# Reading an antibody interface on a DUF721 domain

## The target and its site

What is the target? It is a DUF721 domain-containing protein from the bacterium Stagnimonas aquatica, and the sequence here may be one domain of it. The binder is an antibody Fv, a VH and a VL domain, each numbered sequentially along its chain. Every structure and outcome below is computed, not measured, and the predicted effects on binding may be mistaken.

Target sequence: MTFVSAERLDAHLHRSAVLQRGLLARAARLAELDRAFRQWLSPLGPWARHVRLANLEGERVALLVTSAAALTPLRYRQSELLDWFSARTGSSCTRLNITVRSSATTGRLGV

Starting design: VH: QVQLLQSGAELVRPGSSVKISCKASGYTFTRYNMHWVKQRPGQGLEWIGQILPADGYTHYNGNFRDKATLTADKSSSTAYMHLSSLTSEDSAVYFCARGLTPTNALAYWGQGTLVTVSA VL: DIQMTQSPASLSVSVGETVTITCRASENIDNKLIWYQQKQGKSPQLLVYAASKLADGVPSRFSGSGSGTQYSLKINSLQSEDFGSYYCQHRKSEQSTFGAGTKLEIK

The two are predicted to dock like this:
Amino acid sequence: MTFVSAERLDAHLHRSAVLQRGLLARAARLAELDRAFRQWLSPLGPWARHVRLANLEGERVALLVTSAAALTPLRYRQSELLDWFSARTGSSCTRLNITVRSSATTGRLGV
Amino acid sequence: QVQLLQSGAELVRPGSSVKISCKASGYTFTRYNMHWVKQRPGQGLEWIGQILPADGYTHYNGNFRDKATLTADKSSSTAYMHLSSLTSEDSAVYFCARGLTPTNALAYWGQGTLVTVSA
Amino acid sequence: DIQMTQSPASLSVSVGETVTITCRASENIDNKLIWYQQKQGKSPQLLVYAASKLADGVPSRFSGSGSGTQYSLKINSLQSEDFGSYYCQHRKSEQSTFGAGTKLEIK
Repeated sequence: MTFVSAERLDAHLHRSAVLQRGLLARAARLAELDRAFRQWLSPLGPWARHVRLANLEGERVALLVTSAAALTPLRYRQSELLDWFSARTGSSCTRLNITVRSSATTGRLGV
Repeated sequence: QVQLLQSGAELVRPGSSVKISCKASGYTFTRYNMHWVKQRPGQGLEWIGQILPADGYTHYNGNFRDKATLTADKSSSTAYMHLSSLTSEDSAVYFCARGLTPTNALAYWGQGTLVTVSA
Repeated sequence: DIQMTQSPASLSVSVGETVTITCRASENIDNKLIWYQQKQGKSPQLLVYAASKLADGVPSRFSGSGSGTQYSLKINSLQSEDFGSYYCQHRKSEQSTFGAGTKLEIK
């Protein structure tokens, strides 16, 4: 039986901690981008309150909406949205995916 | 007719600061990043940073983080760059440039502002 | 930070020749590579973006190519107005670096 040396165990723990910090940093960056996006979006119409940034990966922007009322305005403004994300992130964003959560939309509108 | 008109040449002393302006016209100022680029005499281009005028969000080249401060005035469609603690290394032409979307390629450039730091 | 290595530093050629300028990035930049031309005493001008797309008004004798870490600008049948300096730039994410430049001179 070969014991893991203190140096090899320390390297293992260090690599795991680096991975965890990377995931947390990405989540924080995404949340900051979502907040900026919602501030930019809000004056465009009341439907904007139902829109969240779910993910940004490669050139794809993924949005989550809690009301179907946001779908048509978002698709109408697709190029404007992608231009904003591209300017704000400094990276090319060229595809827009929208996912609807209708049950959350119904509960949200009641509040 | 996108136009970027920069402020005039500056002759300044070491240790002082300077503020360069870039007045934009012919497009919606708030929707595109304004970039700043340094070129020392006979040298290449050096990206300083960018600002999105809509919310004032900035990105800097790390080499300029303690040197340059970017701001934008939406009411006058003017971007500014403040350079602090000037040395002879800061003597250069400084350009503003507007990025395209989505690429942020620099399609429109100001005429440049010469800054000379002389004792 | 991503380093950009541009070569050659200078090139002496005649009108009508074909030239190739290269840029190598220290990591994959996903075709977010841009080319500029700068004539003496003037502001830079955009030639190519997204590695291979010509900017409006750029003559078709210019072409960009490459992927990953290796990119090239090709100028077919050089004209007298093509002499000057050429720079590459990456725009991956929020950061940017220019190559050191290539001075294209008449032989």

Where does the antibody sit? The site combines helical surface, including Arg29, Glu32, Leu33, Ala36 and the stretch from Asp83 to Thr89, with a strand and loops around Glu57 to Glu59 and Gly90 to Ser92. It is rich in charge, with small greasy patches between. In the starting model, VH Asp55 pairs with target Arg88, VH Leu52 lies against target Ala87 and Arg88, and VL Lys32 pairs with target Glu59.

## CDR-H2, CDR-H3 and CDR-L3 at the helices and loops

Round 1: what does a positive charge do in CDR-H2? The substitution is VH Y57K. Tyr57 rests against target Arg88.

Result: predicted binding is about level, so the working design stays as it is. Lys57 forms a salt bridge with target Glu32 but also sits near the like charge of Arg88. Attraction and repulsion may roughly cancel.

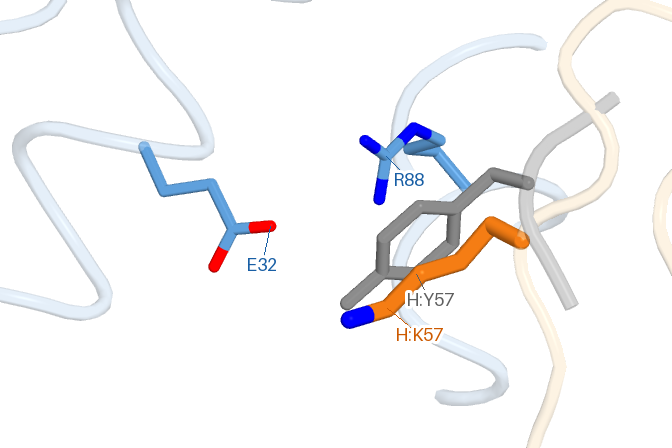
VH Y57K near target Glu32 and Arg88, with the old side chain in gray, the new one in orange and target residues in blue. Each close-up shows one of several predicted models, with close polar atoms joined by dashes; the text follows the consensus of the predictions, so the two can differ.

Round 2: what if both CDR3 loops receive a tyrosine? The substitutions are VH T101Y + VL K92Y. Thr101 touches target Asp83, while Lys92 has no steady contact with the target.

Result: predicted binding is stronger, and both substitutions carry forward. Tyr101 hydrogen-bonds to Asp83, side chain and backbone, and covers Ser86 and Ala87; VL Tyr92 rests on Gly58. The binder also shifts, bringing VH Tyr57 onto Leu33 and Ala36. Larger aromatic side chains probably offer more contact, though the two effects cannot be separated.

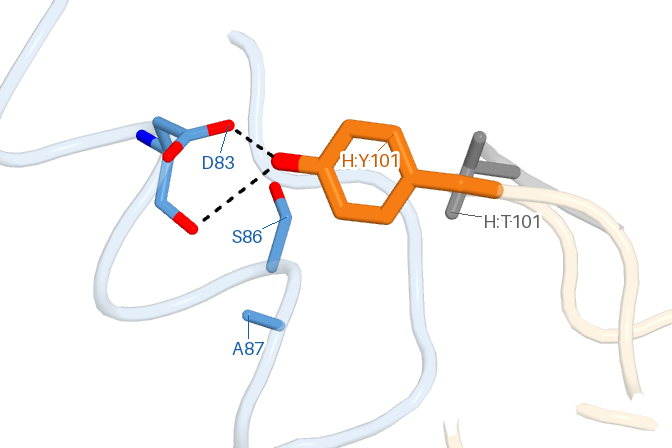
VH T101Y near target Asp83, Ser86 and Ala87, with the old binder laid onto the new pose.

Round 3: can CDR-L3 exchange two of its polar side chains? The substitutions are VL R91Y + S93Q. The side chain of Arg91 hydrogen-bonds to the backbone of target Gly90, and that of Ser93 to the backbone of Gly58.

Result: much weaker predicted binding, and neither substitution is kept. The model no longer places the binder reliably, so there are no new contacts to read. Losing two polar anchors at once may be the cause, but the pair hides which matters more.

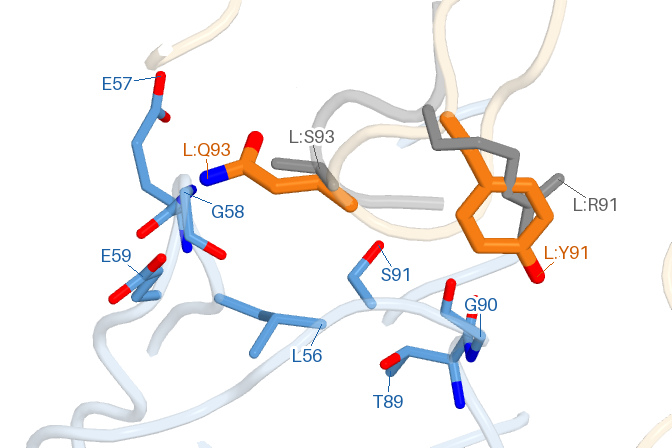
VL R91Y and S93Q laid onto the earlier design's pose, near target residues from Leu56 to Glu59 and from Thr89 to Ser91.

Round 4: how does an acid fare at VH position 57? The substitutions are VH Y57D + T103N. Tyr57 now covers target Leu33, Ala36 and Arg88; Thr103 only grazes Gly90.

Result: predicted binding is far weaker, and the working design is unchanged. No trustworthy placement emerges. Asp57 could in principle attract Arg88, but it is small and charged, so it is probably a poor stand-in for an aromatic ring beside Leu33 and Ala36. T103N may contribute too.

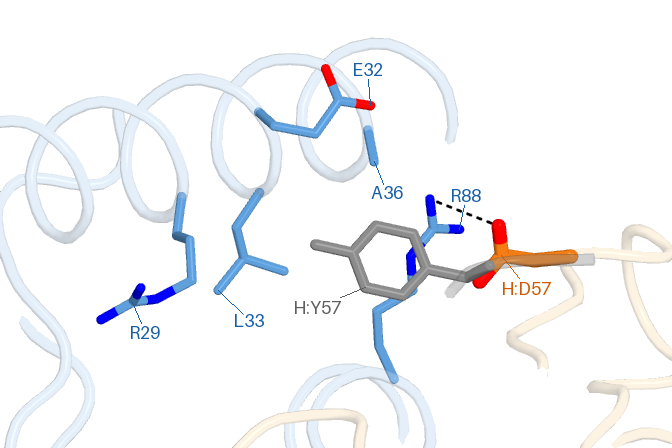
VH Y57D near target Arg29, Glu32, Leu33, Ala36 and Arg88.

## CDR-L1, CDR-L3 and the tip of CDR-H3

Round 5: what follows from replacing an acid in CDR-L1 with an aromatic? The substitution is VL D30Y. Asp30 lies near target Glu59, a like charge.

Result: predicted binding drops a long way, and Asp30 stays. Removing the like charge might have been expected to help, yet the model loses its settled pose. The contacts do not explain why.

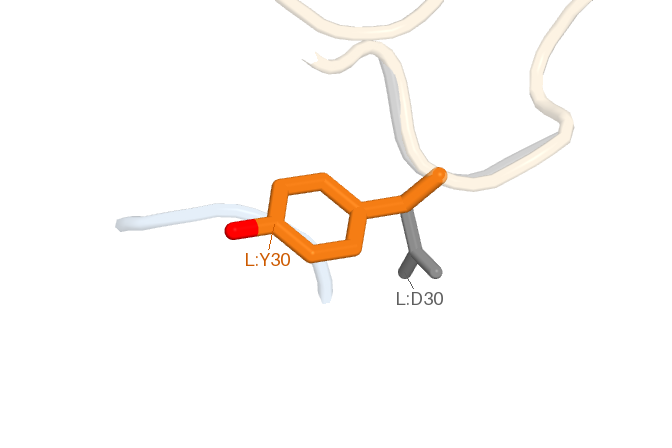
VL D30Y laid onto the earlier design's pose, with no target residue close enough to be drawn.

Round 6: does a purely greasy side chain serve at VH position 101? The substitutions are VH Y101I + VL K32N. Tyr101 hydrogen-bonds to target Asp83 and covers Ser86 and Ala87; VL Lys32 forms a salt bridge with Glu59.

Result: weaker predicted binding, so both original residues remain. Ile101 still touches Asp83, Ser86 and Ala87 but cannot hydrogen-bond through its side chain, and Asn32 loses the charge pairing. Either loss could matter. VH Tyr57 also leaves Leu33 and Ala36.

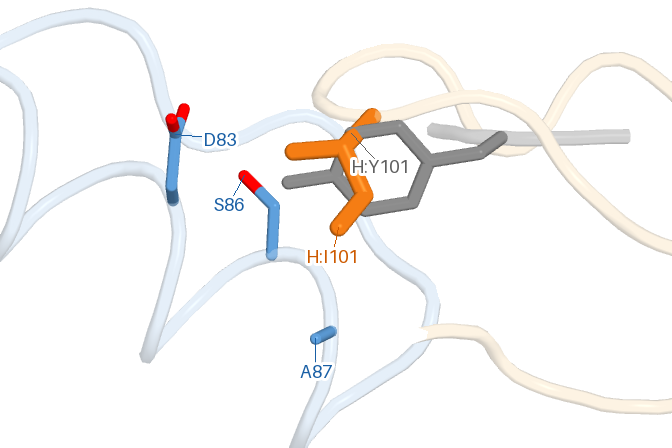
VH Y101I near target Asp83, Ser86 and Ala87.

Round 7: is a shorter acid any different in CDR-L3? The substitution is VL E94D. Glu94 pairs with target Arg29 and lies against it.

Result: stronger predicted binding, and Asp94 joins the working design. The salt bridge to Arg29 persists, and the backbone of VL Arg91 gains a hydrogen bond to target Ser91. Asp keeps the charge in a shorter side chain, which may suit the loop, but the contacts explain the gain only in part.

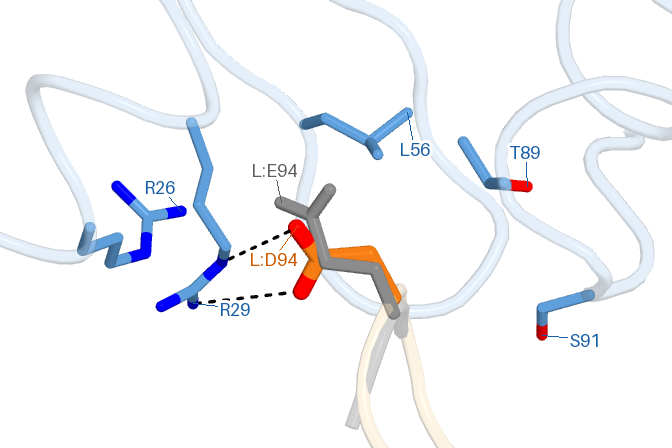
VL E94D near target Arg26, Arg29, Leu56, Thr89 and Ser91.

Round 8: can a small polar residue fill VH position 101? The substitutions are VH Y101N + VL D94E. Tyr101 holds Asp83 and covers Ser86 and Ala87, while VL Asp94 pairs with Arg29.

Result: predicted binding is much weaker, and both changes are dropped. Asn101 only skims its former neighbors, Glu94 finds no steady partner, and the pose moves. VH Arg31 gains a salt bridge with Asp83, but VH Tyr57 loses Leu33 and Ala36. Asn's smaller size is a likely factor, with D94E as a possible second.

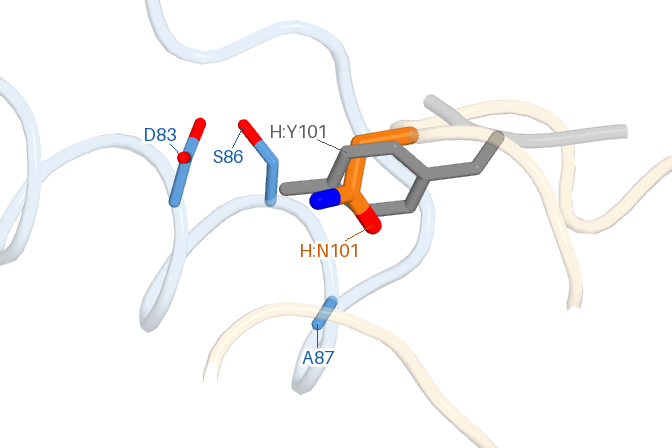
VH Y101N near target Asp83, Ser86 and Ala87.

## CDR-H2 over the helix, CDR-L1 and CDR-L3 over the strand

Round 9: does the hydroxyl of VH Tyr57 matter? The substitution is VH Y57F. Tyr57 covers target Leu33, Ala36 and Arg88.

Result: predicted binding is stronger, and Phe57 carries forward. It keeps those three contacts and adds Glu32. Nearby, VH His59 hydrogen-bonds to the backbone of Arg88 and reaches Thr89, and VH Pro102 gains a backbone hydrogen bond with Ser92. Phe is less polar than Tyr, which plausibly suits the greasy part of this patch.

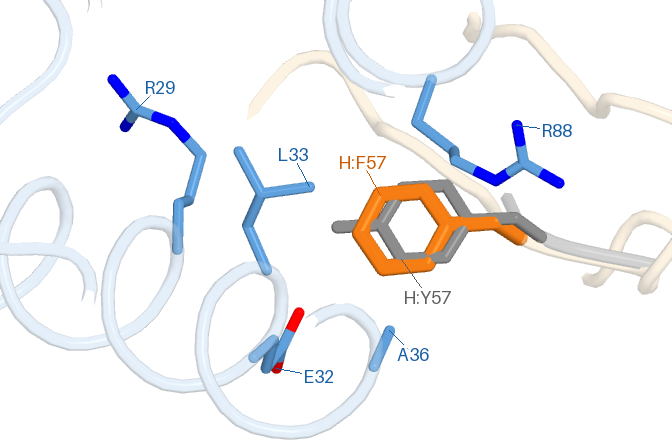
VH Y57F near target Arg29, Glu32, Leu33, Ala36 and Arg88.

Round 10: what happens when two light-chain acids give way to neutral residues? The substitutions are VL D30Y + D94Q. Asp30 sits near the like charge of target Glu59; Asp94 pairs with Arg29 and touches Thr89.

Result: the pair gives stronger predicted binding, and both substitutions are adopted. Tyr30 hydrogen-bonds to Glu57 and rests on Glu57 and Gly58. Gln94 hydrogen-bonds to the backbone of Arg29 and touches Arg29, Leu56 and Thr89, while VL Asp1 picks up a salt bridge with Arg29. New polar and packing contacts may outweigh the lost charge pairing. D30Y failed alone in an earlier background, so its value seems to depend on context.

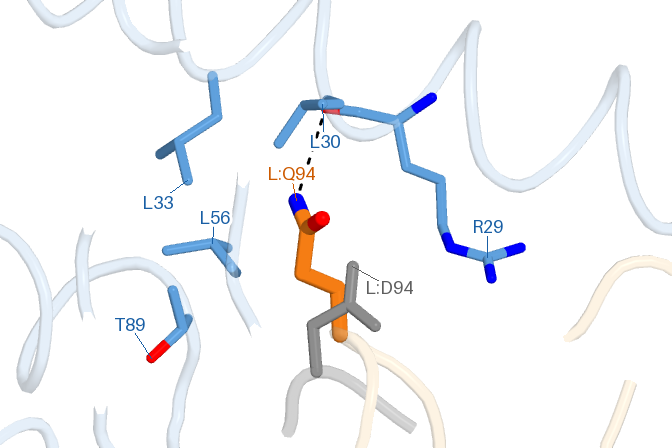
VL D94Q near target Arg29, Leu30, Leu33, Leu56 and Thr89.

Round 11: how do two positive charges behave at these positions? The substitutions are VH F57K + VL Y30R. Phe57 covers target Glu32, Leu33, Ala36 and Arg88; VL Tyr30 contacts Glu57 and Gly58.

Result: far weaker predicted binding, and the working design keeps both aromatics. No dependable pose remains. Lysine here gives up aromatic contact and brings a like charge toward Arg88, a plausible cost, but Y30R may share the blame.

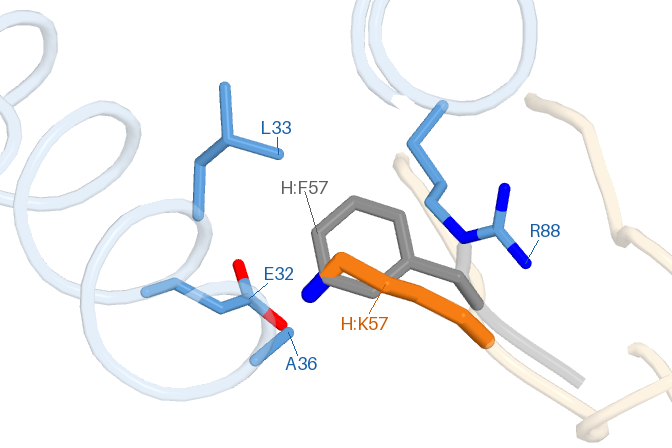
VH F57K laid onto the earlier design's pose, near target Glu32, Leu33, Ala36 and Arg88.

Round 12: must VH position 52 be greasy? The substitution is VH L52T. Leu52 lies against target Ala87 and Arg88.

Result: predicted binding is much weaker, so Leu52 stays. Thr52 still touches Arg88 but loses Ala87. The pose moves, costing VH Tyr101 its hydrogen bonds to Asp83 and VH Phe57 its contact with Ala36. The smaller, more polar side chain probably fills this spot less well.

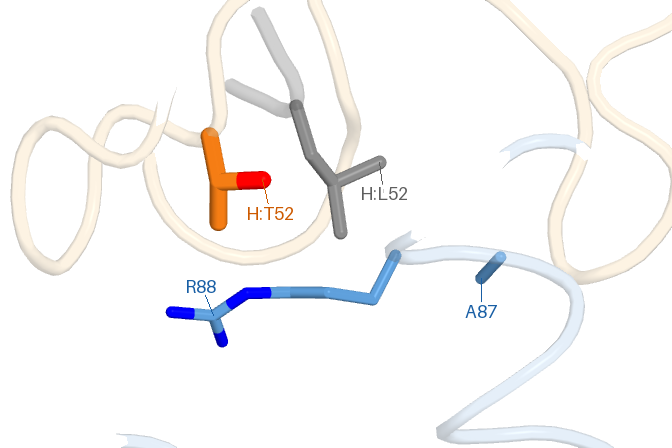
VH L52T near target Ala87 and Arg88.

Round 13: what does an acid do at VH position 57 with nothing else altered? The substitution is VH F57E. Phe57 still covers target Glu32, Leu33, Ala36 and Arg88.

Result: predicted binding falls sharply, and Phe57 is retained. The model offers no reliable placement. Glu is drawn to Arg88 but repelled by Glu32, and it lacks the ring that covers Leu33 and Ala36; that mismatch is the likely problem.

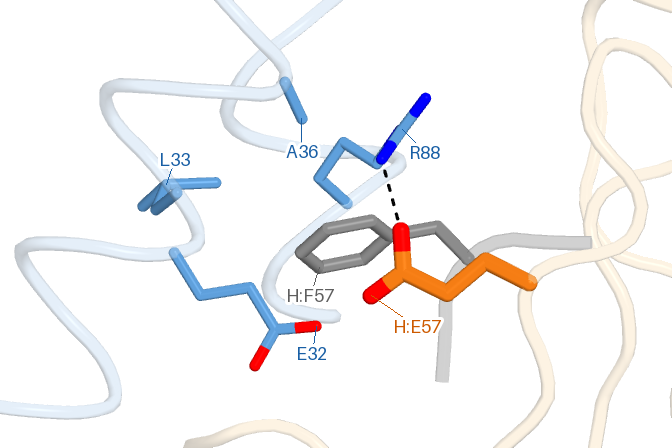
VH F57E near target Glu32, Leu33, Ala36 and Arg88.

Round 14: can CDR-H3 work with two smaller side chains? The substitutions are VH Y101V + T103S. Tyr101 hydrogen-bonds to target Asp83 and covers Ser86 and Ala87; Thr103 lies loosely by Gly90 and Ser91.

Result: much weaker predicted binding, and neither is carried forward. Val101 only brushes Asp83 and Ser86, and VH Phe57 loses Leu33 and Ala36. Valine is smaller and has no hydroxyl, a likely reason, though T103S cannot be excluded.

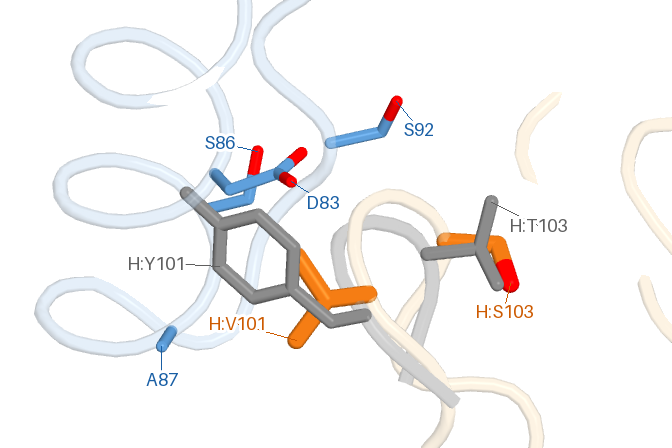
VH Y101V and T103S near target Asp83, Ser86, Ala87 and Ser92, with the old binder laid onto the new pose.

Round 15: will a polar ring do at VH position 57? The substitutions are VH F57H + VL Y92K. Phe57 spans target Glu32, Leu33, Ala36 and Arg88; VL Tyr92 hydrogen-bonds to the backbone of Gly58 and rests on it.

Result: predicted binding is far weaker, and both aromatics stay. The pose is no longer dependable. Histidine is more polar than Phe, and Lys92 gives up an aromatic contact; the round cannot say which counts more.

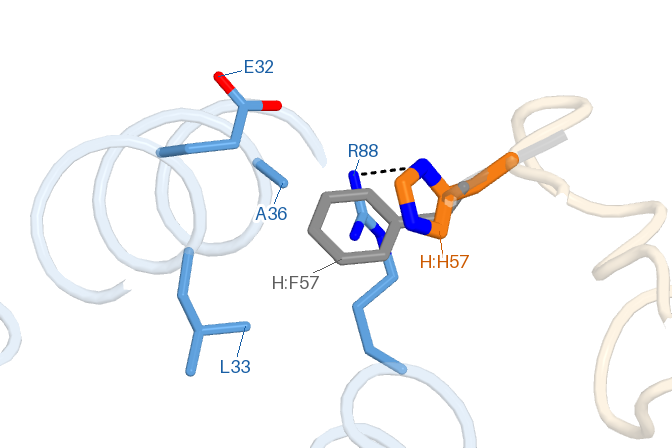
VH F57H near target Glu32, Leu33, Ala36 and Arg88.

Round 16: can a large aromatic replace the acid at VH position 55? The substitution is VH D55W. Asp55 forms a salt bridge with target Arg88.

Result: a steep loss of predicted binding, and Asp55 remains. The model finds no settled pose. Tryptophan cannot supply the negative charge that pairs with Arg88, and its bulk may also be hard to fit.

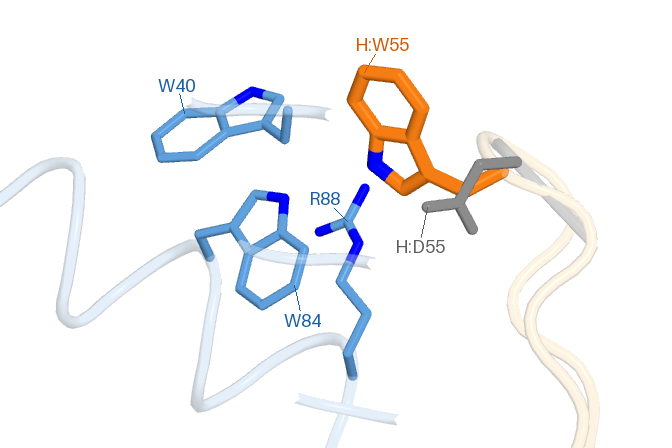
VH D55W laid onto the earlier design's pose, near target Trp40, Trp84 and Arg88.

## What this target wants from a binder

Which design leads? It is the working design from round 10, carrying VH Y57F + T101Y and VL D30Y + K92Y + E94Q relative to the start. Its predicted binding is far stronger than the starting design's.

Final design: VH: QVQLLQSGAELVRPGSSVKISCKASGYTFTRYNMHWVKQRPGQGLEWIGQILPADGFTHYNGNFRDKATLTADKSSSTAYMHLSSLTSEDSAVYFCARGLYPTNALAYWGQGTLVTVSA VL: DIQMTQSPASLSVSVGETVTITCRASENIYNKLIWYQQKQGKSPQLLVYAASKLADGVPSRFSGSGSGTQYSLKINSLQSEDFGSYYCQHRYSQQSTFGAGTKLEIK

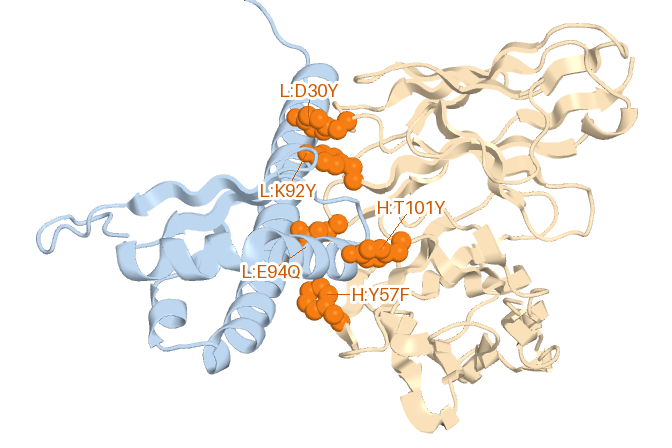
The whole final complex, target in pale blue and binder in pale orange, with side chains that differ from the start as orange spheres.

Which positions carry the interface? In VH, the predictions favor an aromatic, best of all Phe, at position 57, over Leu33, Ala36 and Arg88 of the target. Glu fails there alone; Asp and His fail alongside other changes. Lys is neutral in the starting design but fails later with a partner. Leu52 and Asp55 each look important by single substitutions: one greasy against Ala87, the other negative against Arg88. Tyr101 is favored for combining size with hydrogen bonding to Asp83. Ile, Asn and Val all do worse, though never tested alone.

What should the light chain offer? The predictions favor Tyr92 on Gly58 and polar Gln94 by Arg29, but both arrived with partners. Tyr30 works beside Gln94 and Phe57, yet fails in an earlier background, so it should be judged in context. Keeping Arg91, Ser93 and Lys32 is the cautious choice, since changes there were tested only in combination.

What is best avoided? The predictions disfavor acids at VH position 57, loss of the acid at 55, and small or more polar replacements for the side chains covering the helices.